The uL18 ribosomal protein of Petrotoga mobilis posed a mixed chemical problem: a binder had to cover exposed aromatic side chains on its strands while also satisfying the polar and charged loops beside them.

Target sequence: MIKQLDKKALRQKRHLRVRKNVRGTSEKPRLTVFKSQKHIYAQIIDDTKGVTLASASTTQKQLKEKLEKTWDENAAKEVGKLIAEKAKEKGITEIVFDRSGYKYHGKVKALAEAARETGLKF

Starting nanobody: EVQLVESGGGLVQPGGSLTLSCAASGFTVGDANDAWYRQAPGKKRELVAGVAGNGMLVYMDSVKGRFTISRDNAKNSVYLQMNSLRAEDTAVYYCAALLLDDDSKQYWGQGTLVTVSS

Predicted starting complex, target first:
């Protein structure tokens, strides 16, 4: 009873703590990222309405034709620049950055810094 | 040891439905970006659908509205619900996971064949 129950209770606590709750609004929507083997994706999401306000990815023609590699840090910078440009076209200047569980370094950092340099505030 | 085991492939008529399952071991699916890829004969492997740890969803354009990726943390499994199947969806489907703390390595299942044919 004793040691097995302690282990089980600790496991349940870890499950409850793992959920990260970065949430955006219409005024300050959420910029989130997804990395696949060959591509990098970014979306700006209004969590109050459940809609994607803007998206950019290395699968889109304007980036695919520009990039030799679609999965490196340079590609991440270009996605960050593009998502920020699309956000500004829609009047979005402030966002909440959701690193999507990734550590803030490498491609995720490159994407975020490029978005910031292109004018998004976060 | 990380393992991904797909199941649910088979022969189905156009317009039909299938559910693919991917049972994971050696990691928690909620701590990964999970995805389904497919490879048709003579074509490069392509992302079909993905779900990030934070719930972000991506779909290839041709499957939007027909396919749904989902994750069941209790069963440590990832699913692909495929509706309104077309001949073009014929491929070997692979479950894949990129662990969030290991950007350098993506894990793959062995694949499950889906054939859409009259």
């Amino acid at each position: 009873m004793i040691k097995q129950l302690d282990k089980k209770a600790l496991r349940q606590k870890r499950h409850l703590r793992v959920r990260k709750n970065v949430r955006g609004t219409s005024e300050k929507p959420r910029l989130t990222v997804f990395k696949s083997q060959k591509h990098i994706y970014a979306q700006i999401i209004d969590d109050t309405k459940g809609v994607t306000l803007a998206s950019a990815s290395t699968t889109q023609k304007q980036l695919k034709e520009k990039l030799e590699k679609t999965w490196d840090e340079n590609a991440a910078k270009e996605v960050g620049k593009l998502i920020a440009e699309k956000a500004k076209e829609k009047g979005i200047t402030e966002i909440v950055f959701d690193r999507s569980g990734y550590k803030y370094h490498g491609k995720v950092k490159a994407l975020a810094e490029a978005a910031r340099e292109t004018g998004l505030k976060f | 040891e990380v393992q991904l085991v797909e199941s649910g492939g088979g022969l189905v008529q156009p317009g039909g439905s299938l559910t693919l399952s991917c049972a994971a071991s050696g990691f928690t699916v909620g701590d990964a970006n999970d995805a389904w890829y497919r490879q048709a004969p003579g074509k490069k492997r392509e992302l079909v659908a993905g779900v990030a740890g934070n719930g972000m969803l991506v779909y290839m354009d041709s499957v939007k509205g027909r396919f749904t990726i989902s994750r069941d943390n209790a069963k440590n499994s990832v699913y692909l619900q495929m509706n309104s199947l077309r001949a073009e969806d014929t491929a070997v489907y692979y479950c894949a996971a990129l662990l969030l703390d290991d950007d350098s390595k993506q894990y793959w299942g062995q694949g499950t064949l889906v054939t859409v044919s009259s």

All structures and binding outcomes here came from computer prediction, not measurement. Numbering runs sequentially along each chain, without an antibody scheme. Each design was made from, and compared with, the best nanobody so far, called the template.

## Design 1

V58H with D103S greatly reduced predicted binding. Binder V58 had rested against target F34 and Y41, and binder D103 had paired with target K35. The variant had no reliable placement, and the effects of losing the valine and the charge could not be separated.

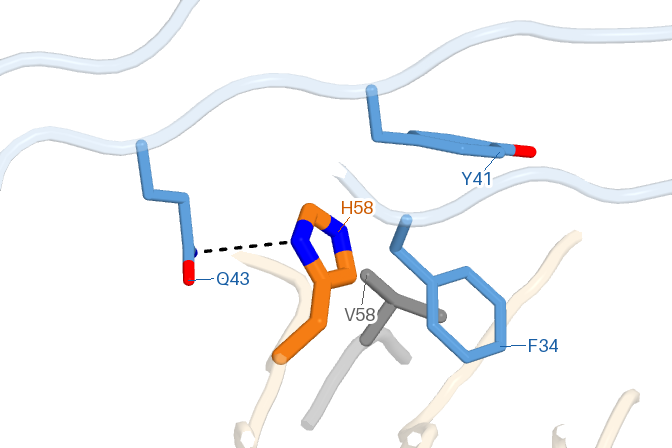
V58H near target F34, Y41 and Q43, with the old side chain gray, the new one orange and target residues blue. Each close-up shows one of several predicted models, with close polar atoms joined by dashes; only those that persist from model to model count as bonds in the text.

## Design 2

L57G brought a large predicted loss. Both residues hydrogen-bonded to target Q43 through their backbone, so the contacts did not explain it. Glycine's flexibility may have loosened this stretch of CDR2.

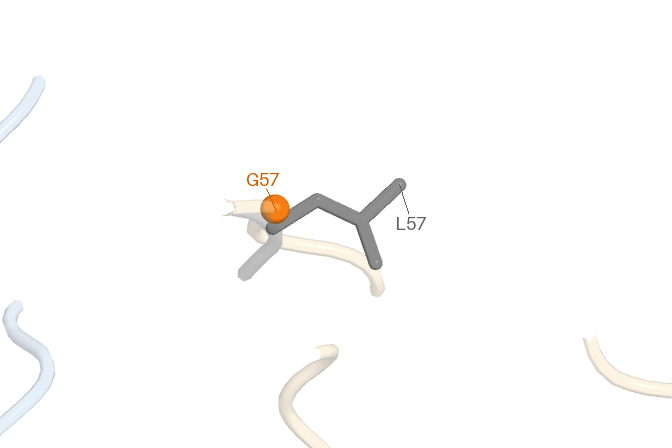
L57G in the binder.

## Design 3

N33F, N54D and L100G were computed to be strongly unfavorable, with no trustworthy complex. Binder N33 had hydrogen-bonded to target Y102, and binder L100 had covered target G101 and Y102. Binder N54 had bonded to target T32, D98 and S100, where an aspartate might have been repelled by D98.

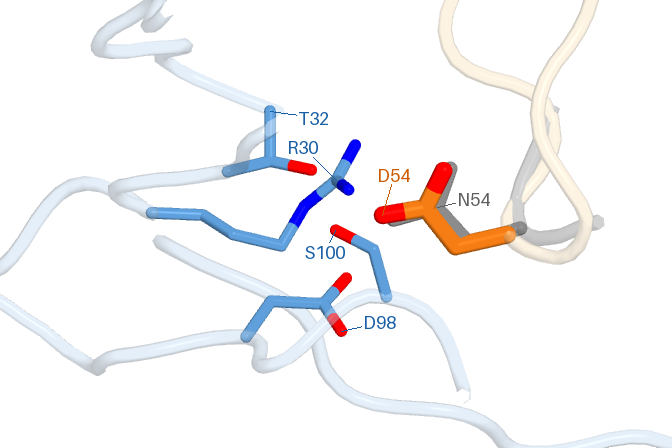
N54D overlaid near target R30, T32, D98 and S100.

## Design 4

A52I, N54F and L100I were predicted to be very harmful, leaving the binder's position uncertain. Phenylalanine could not reproduce binder N54's side-chain hydrogen bonds, and isoleucine may have crowded target F34 where binder A52 had fitted. Neither effect was isolated.

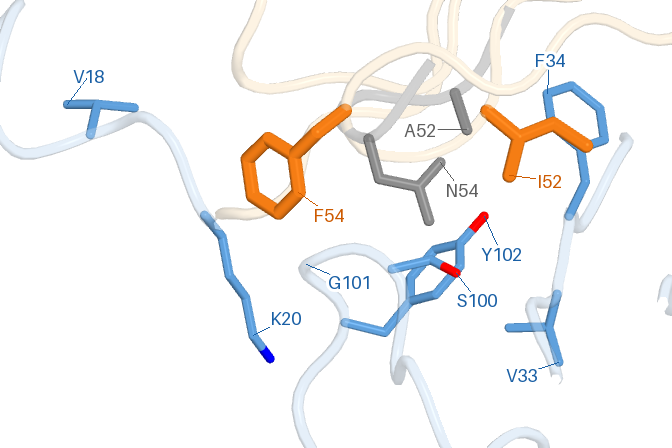
N54F and A52I overlaid near target V33, F34, S100 and Y102.

## Design 5

G50K with Q106I sharply reduced predicted binding, and no dependable arrangement emerged. Binder G50 had only grazed target F34, as binder Q106 had target Q37, so lost contacts explained little. Lysine may have lacked room in glycine's place.

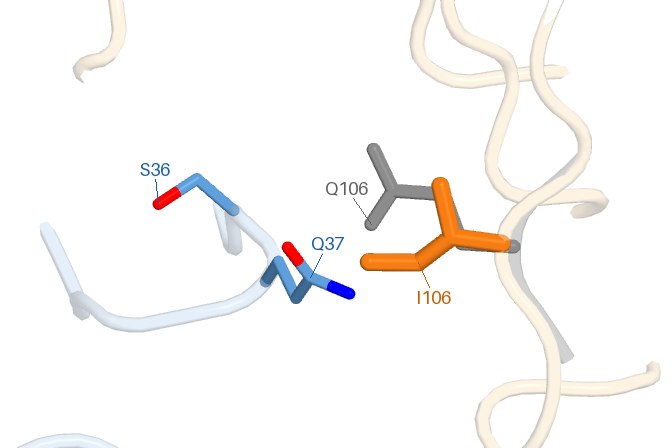
Q106I overlaid near target S36 and Q37.

## Design 6

A52L, L100I and D103S gave a large predicted loss and no credible docking. Together they added bulk beside target F34, reshaped the side chain facing target G101 and Y102, and removed the acid paired with target K35. Any of these could have contributed.

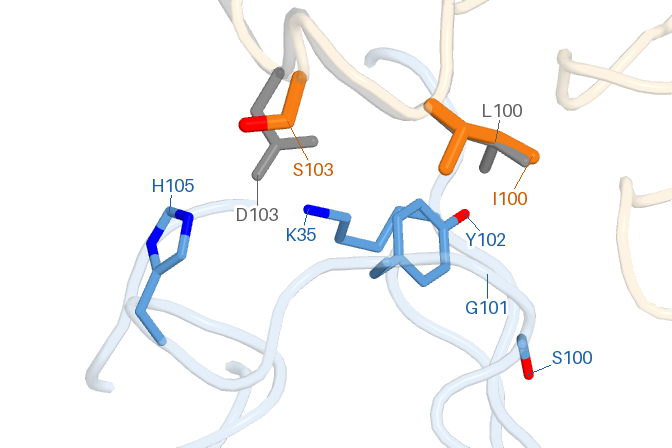
L100I and D103S overlaid near target K35, G101 and Y102.

## Design 7

Q106R improved predicted binding and entered the template. Where glutamine in CDR3 had merely brushed target Q37, arginine lay along target S36 and Q37 and hydrogen-bonded to the backbone of target K35. Its longer reach probably suited this loop. Binder D103 also gained contact with target Y102.

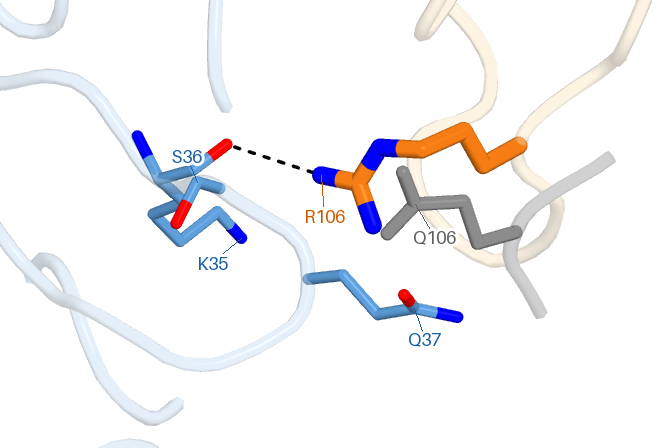
Q106R beside target K35, S36 and Q37.

## Design 8

G26N, V58T and D103E were computed to be highly unfavorable, with no reliable pose. Binder G26 had scarcely met target R11, and glutamate retained the charge facing target K35. Threonine's hydroxyl beside target F34 and Y41 was a plausible cause, though not isolated here.

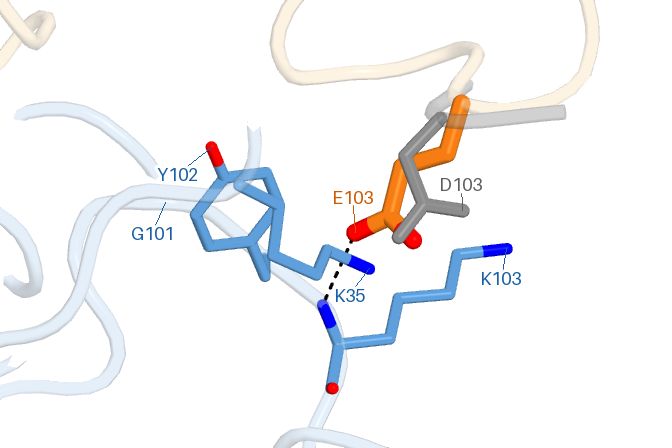
D103E near target K35, G101, Y102 and K103.

## Design 9

D34P, V51A and G53N produced a predicted gain, and all three were carried forward. Binder positions 34 and 51 still only skimmed target F34, while the new N53 lightly touched target K20, S100 and G101. Nearby, binder N33 gained a hydrogen bond to the target S100 backbone and packing against target Y102, and binder N54 settled against target D98. The edits may have acted indirectly, by adjusting CDR1 and CDR2.

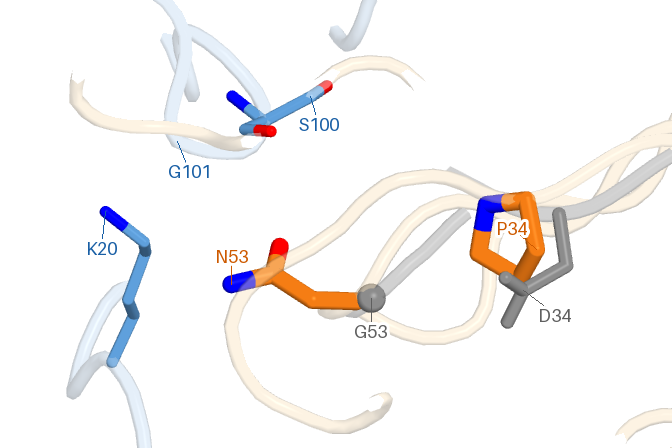
G53N and D34P with target K20, S100 and G101.

## Design 10

N53L with M56L was predicted to be very harmful. Binder M56 had stretched across target T32, V33, F34, Y41, A42 and Q43, but the shorter, branched leucine missed Y41 and A42. Binder position 53 stayed peripheral, yet its neighbor N54 lost the bond to target T32, and binder N33 lost its bond to target S100. Either edit could have disturbed this network.

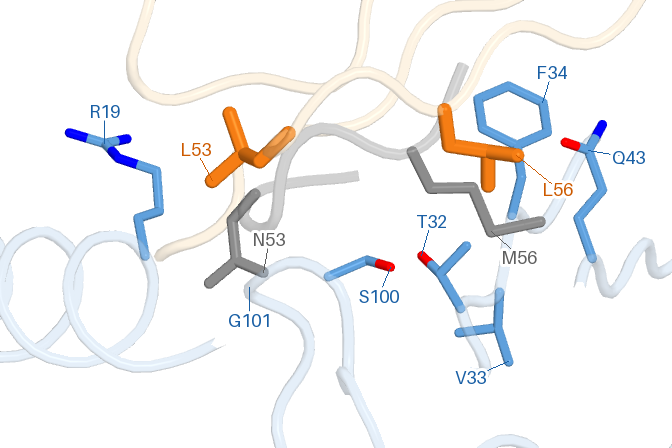
M56L and N53L with target T32, F34, Q43 and S100.

## Design 11

V58S greatly reduced predicted binding. Valine's packing against target F34 and Y41 vanished, and the nanobody adopted another pose, with serine bonded to the backbone of target K88. The aromatic pair apparently needed a nonpolar partner.

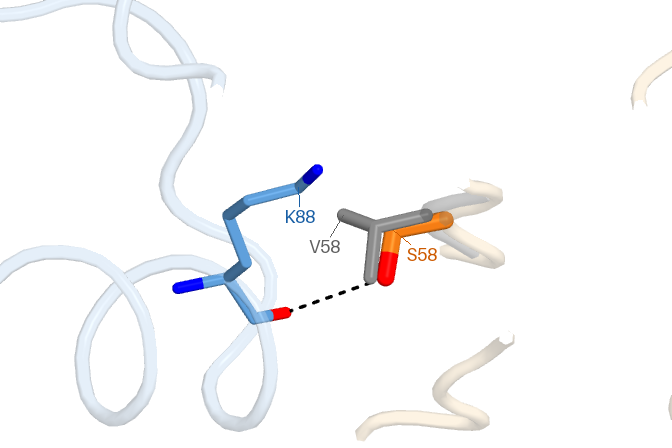
V58S near target K88, with the old binder overlaid on the new pose.

## Design 12

A52Y, V58Y and D101W caused a large predicted loss, with no convincing complex. Both tyrosines replaced small residues near target F34, suggesting crowding. Tryptophan added further bulk at binder D101, whose backbone had bonded to target K103.

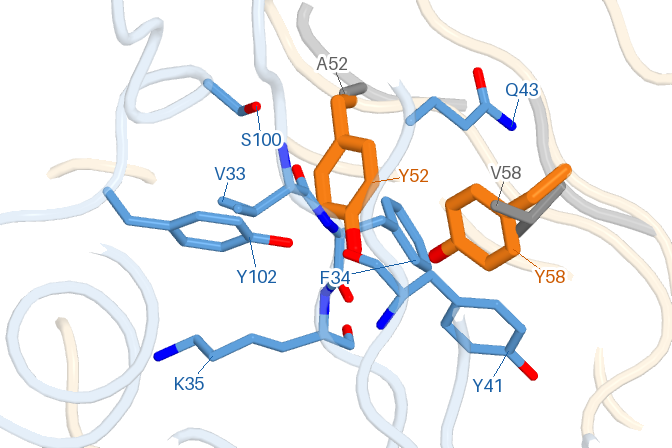
A52Y and V58Y overlaid near target F34, Y41 and S100.

## Design 13

V58T alone was computed to be strongly unfavorable. The pose shifted, and threonine bonded to the target K88 backbone instead of covering target F34 and Y41. Because threonine nearly matches valine in shape, polarity was the likely problem. This edit could also have accounted for design 8.

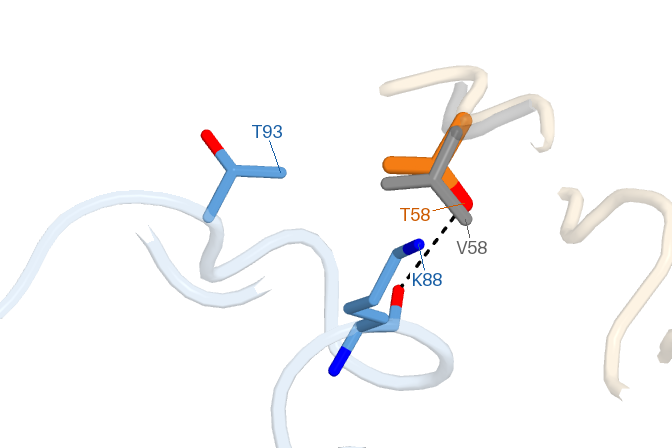
V58T near target K88 and T93, with the old binder overlaid on the new pose.

## Design 14

Predicted binding was reduced by A51V with N54T. Binder position 51 remained marginal to target F34. Threonine at 54 kept a hydrogen bond to target D98 and added bonds to target R30, but lost those to target T32 and S100. That trade looked poor, although the restored valine may have shared responsibility.

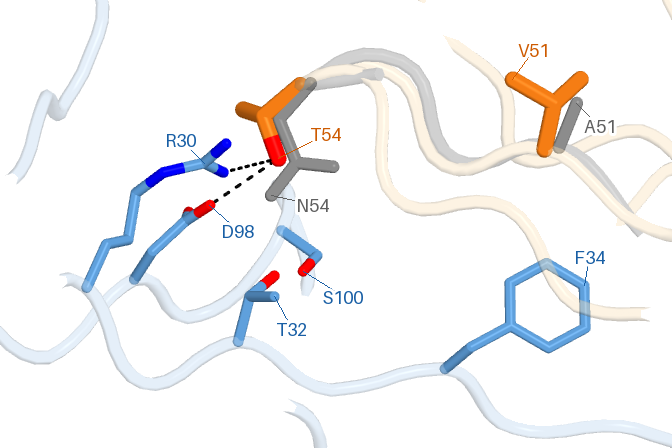
N54T and A51V with target R30, T32, F34, D98 and S100.

## Design 15

P34Y, V58K and R106M were predicted to be severely harmful, and the binder could not be placed reliably. Lysine brought charge to the position facing target F34 and Y41, while methionine could not supply arginine's bond to the target K35 backbone. Tyrosine added bulk in CDR1. Their separate costs remained unknown.

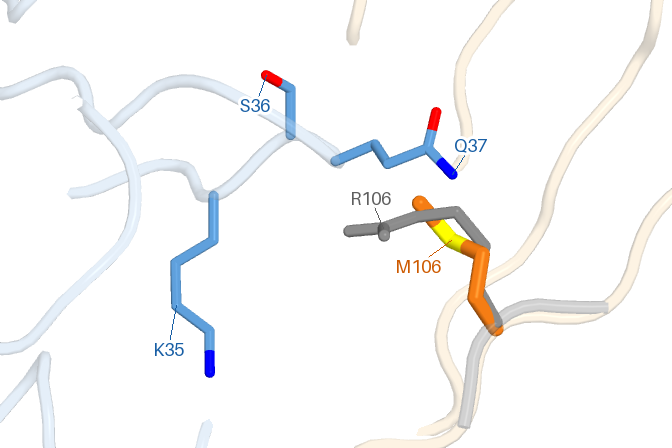
R106M overlaid near target K35, S36 and Q37.

## Design 16

A52Y by itself gave a large predicted loss and no settled pose. In this template, alanine made only glancing contact with target F34 and S100, but the space around it was probably too tight for a ring.

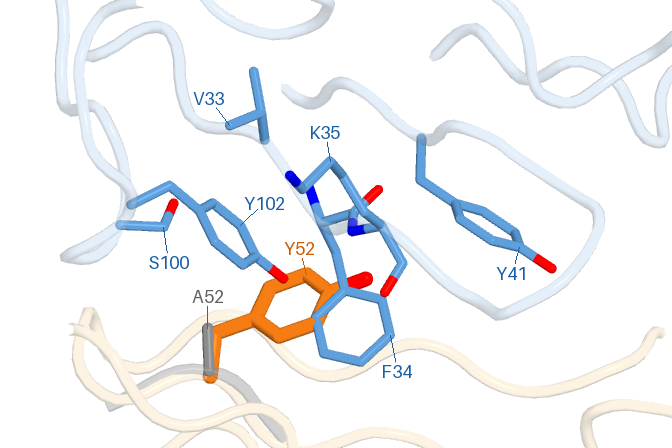
A52Y overlaid near target V33, F34, S100 and Y102.

## Design 17

L100E was computed to be unfavorable. Leucine had leaned on target G101, whereas glutamate found no consistent partner. Binder D101 gained contacts with target K35 and Y102 but lost its bond to target K103, and binder N33 and D103 stopped packing against target Y102. A nonpolar side chain seemed better suited to this loop.

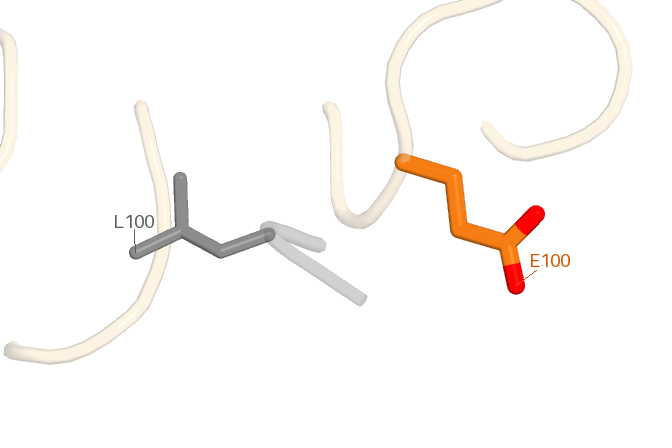
L100E, with the old binder overlaid on the new pose.

## Design 18

L57T with D103E was predicted to be helpful, and both edits were kept. Threonine preserved the backbone bond to target Q43. Glutamate maintained the salt bridge to target K35 and contact with target Y102, and added a hydrogen bond to the target K103 backbone, plausibly through its extra length. Binder D101 and R106 lost their respective bonds to target K103 and K35. Neither edit was tested alone.

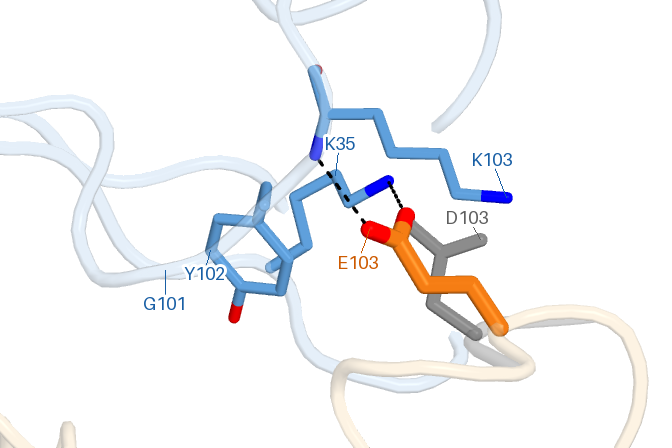
D103E near target K35, G101, Y102 and K103, with the old binder overlaid on the new pose.

## The overall picture

Design 18 ranked best, with predicted binding greatly improved over the start. It carried D34P, V51A, G53N, L57T, D103E and Q106R.

Final sequence: EVQLVESGGGLVQPGGSLTLSCAASGFTVGDANPAWYRQAPGKKRELVAGAANNGMTVYMDSVKGRFTISRDNAKNSVYLQMNSLRAEDTAVYYCAALLLDDESKRYWGQGTLVTVSS

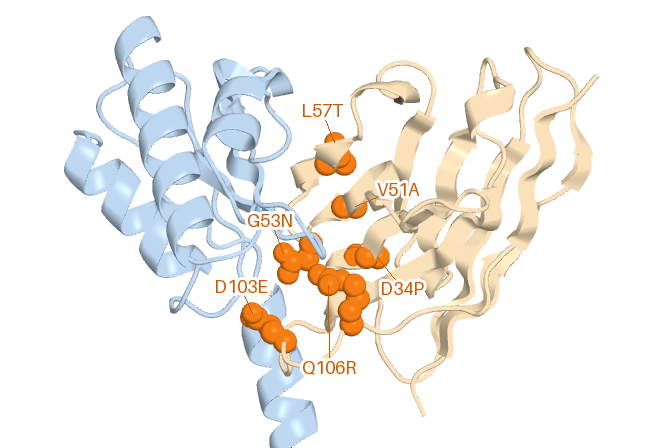
The final complex, with the target pale blue, the binder pale orange and side chains differing from the start as orange spheres.

The predictions favored a closely fitted CDR2: binder M56 spanning the target's strands, nonpolar V58 against target F34 and Y41, and a small residue at binder position 52. Beside that patch they favored amides, with binder N54 bonding to target T32, D98 and S100, and binder N33 to target S100 and Y102.

In CDR3, the preferred design placed leucine 100 against target G101 and Y102, acids at 101 and 103 opposite target R14 and K35, and arginine 106 along target S36 and Q37. Framework residues Y37 and W108 also met target Q37, and framework L47 met target S36 and Y41.

The clearest things to avoid in the binder, each predicted to be harmful as a single edit, were a small polar residue at 58, tyrosine at 52, glycine at 57 and glutamate at 100.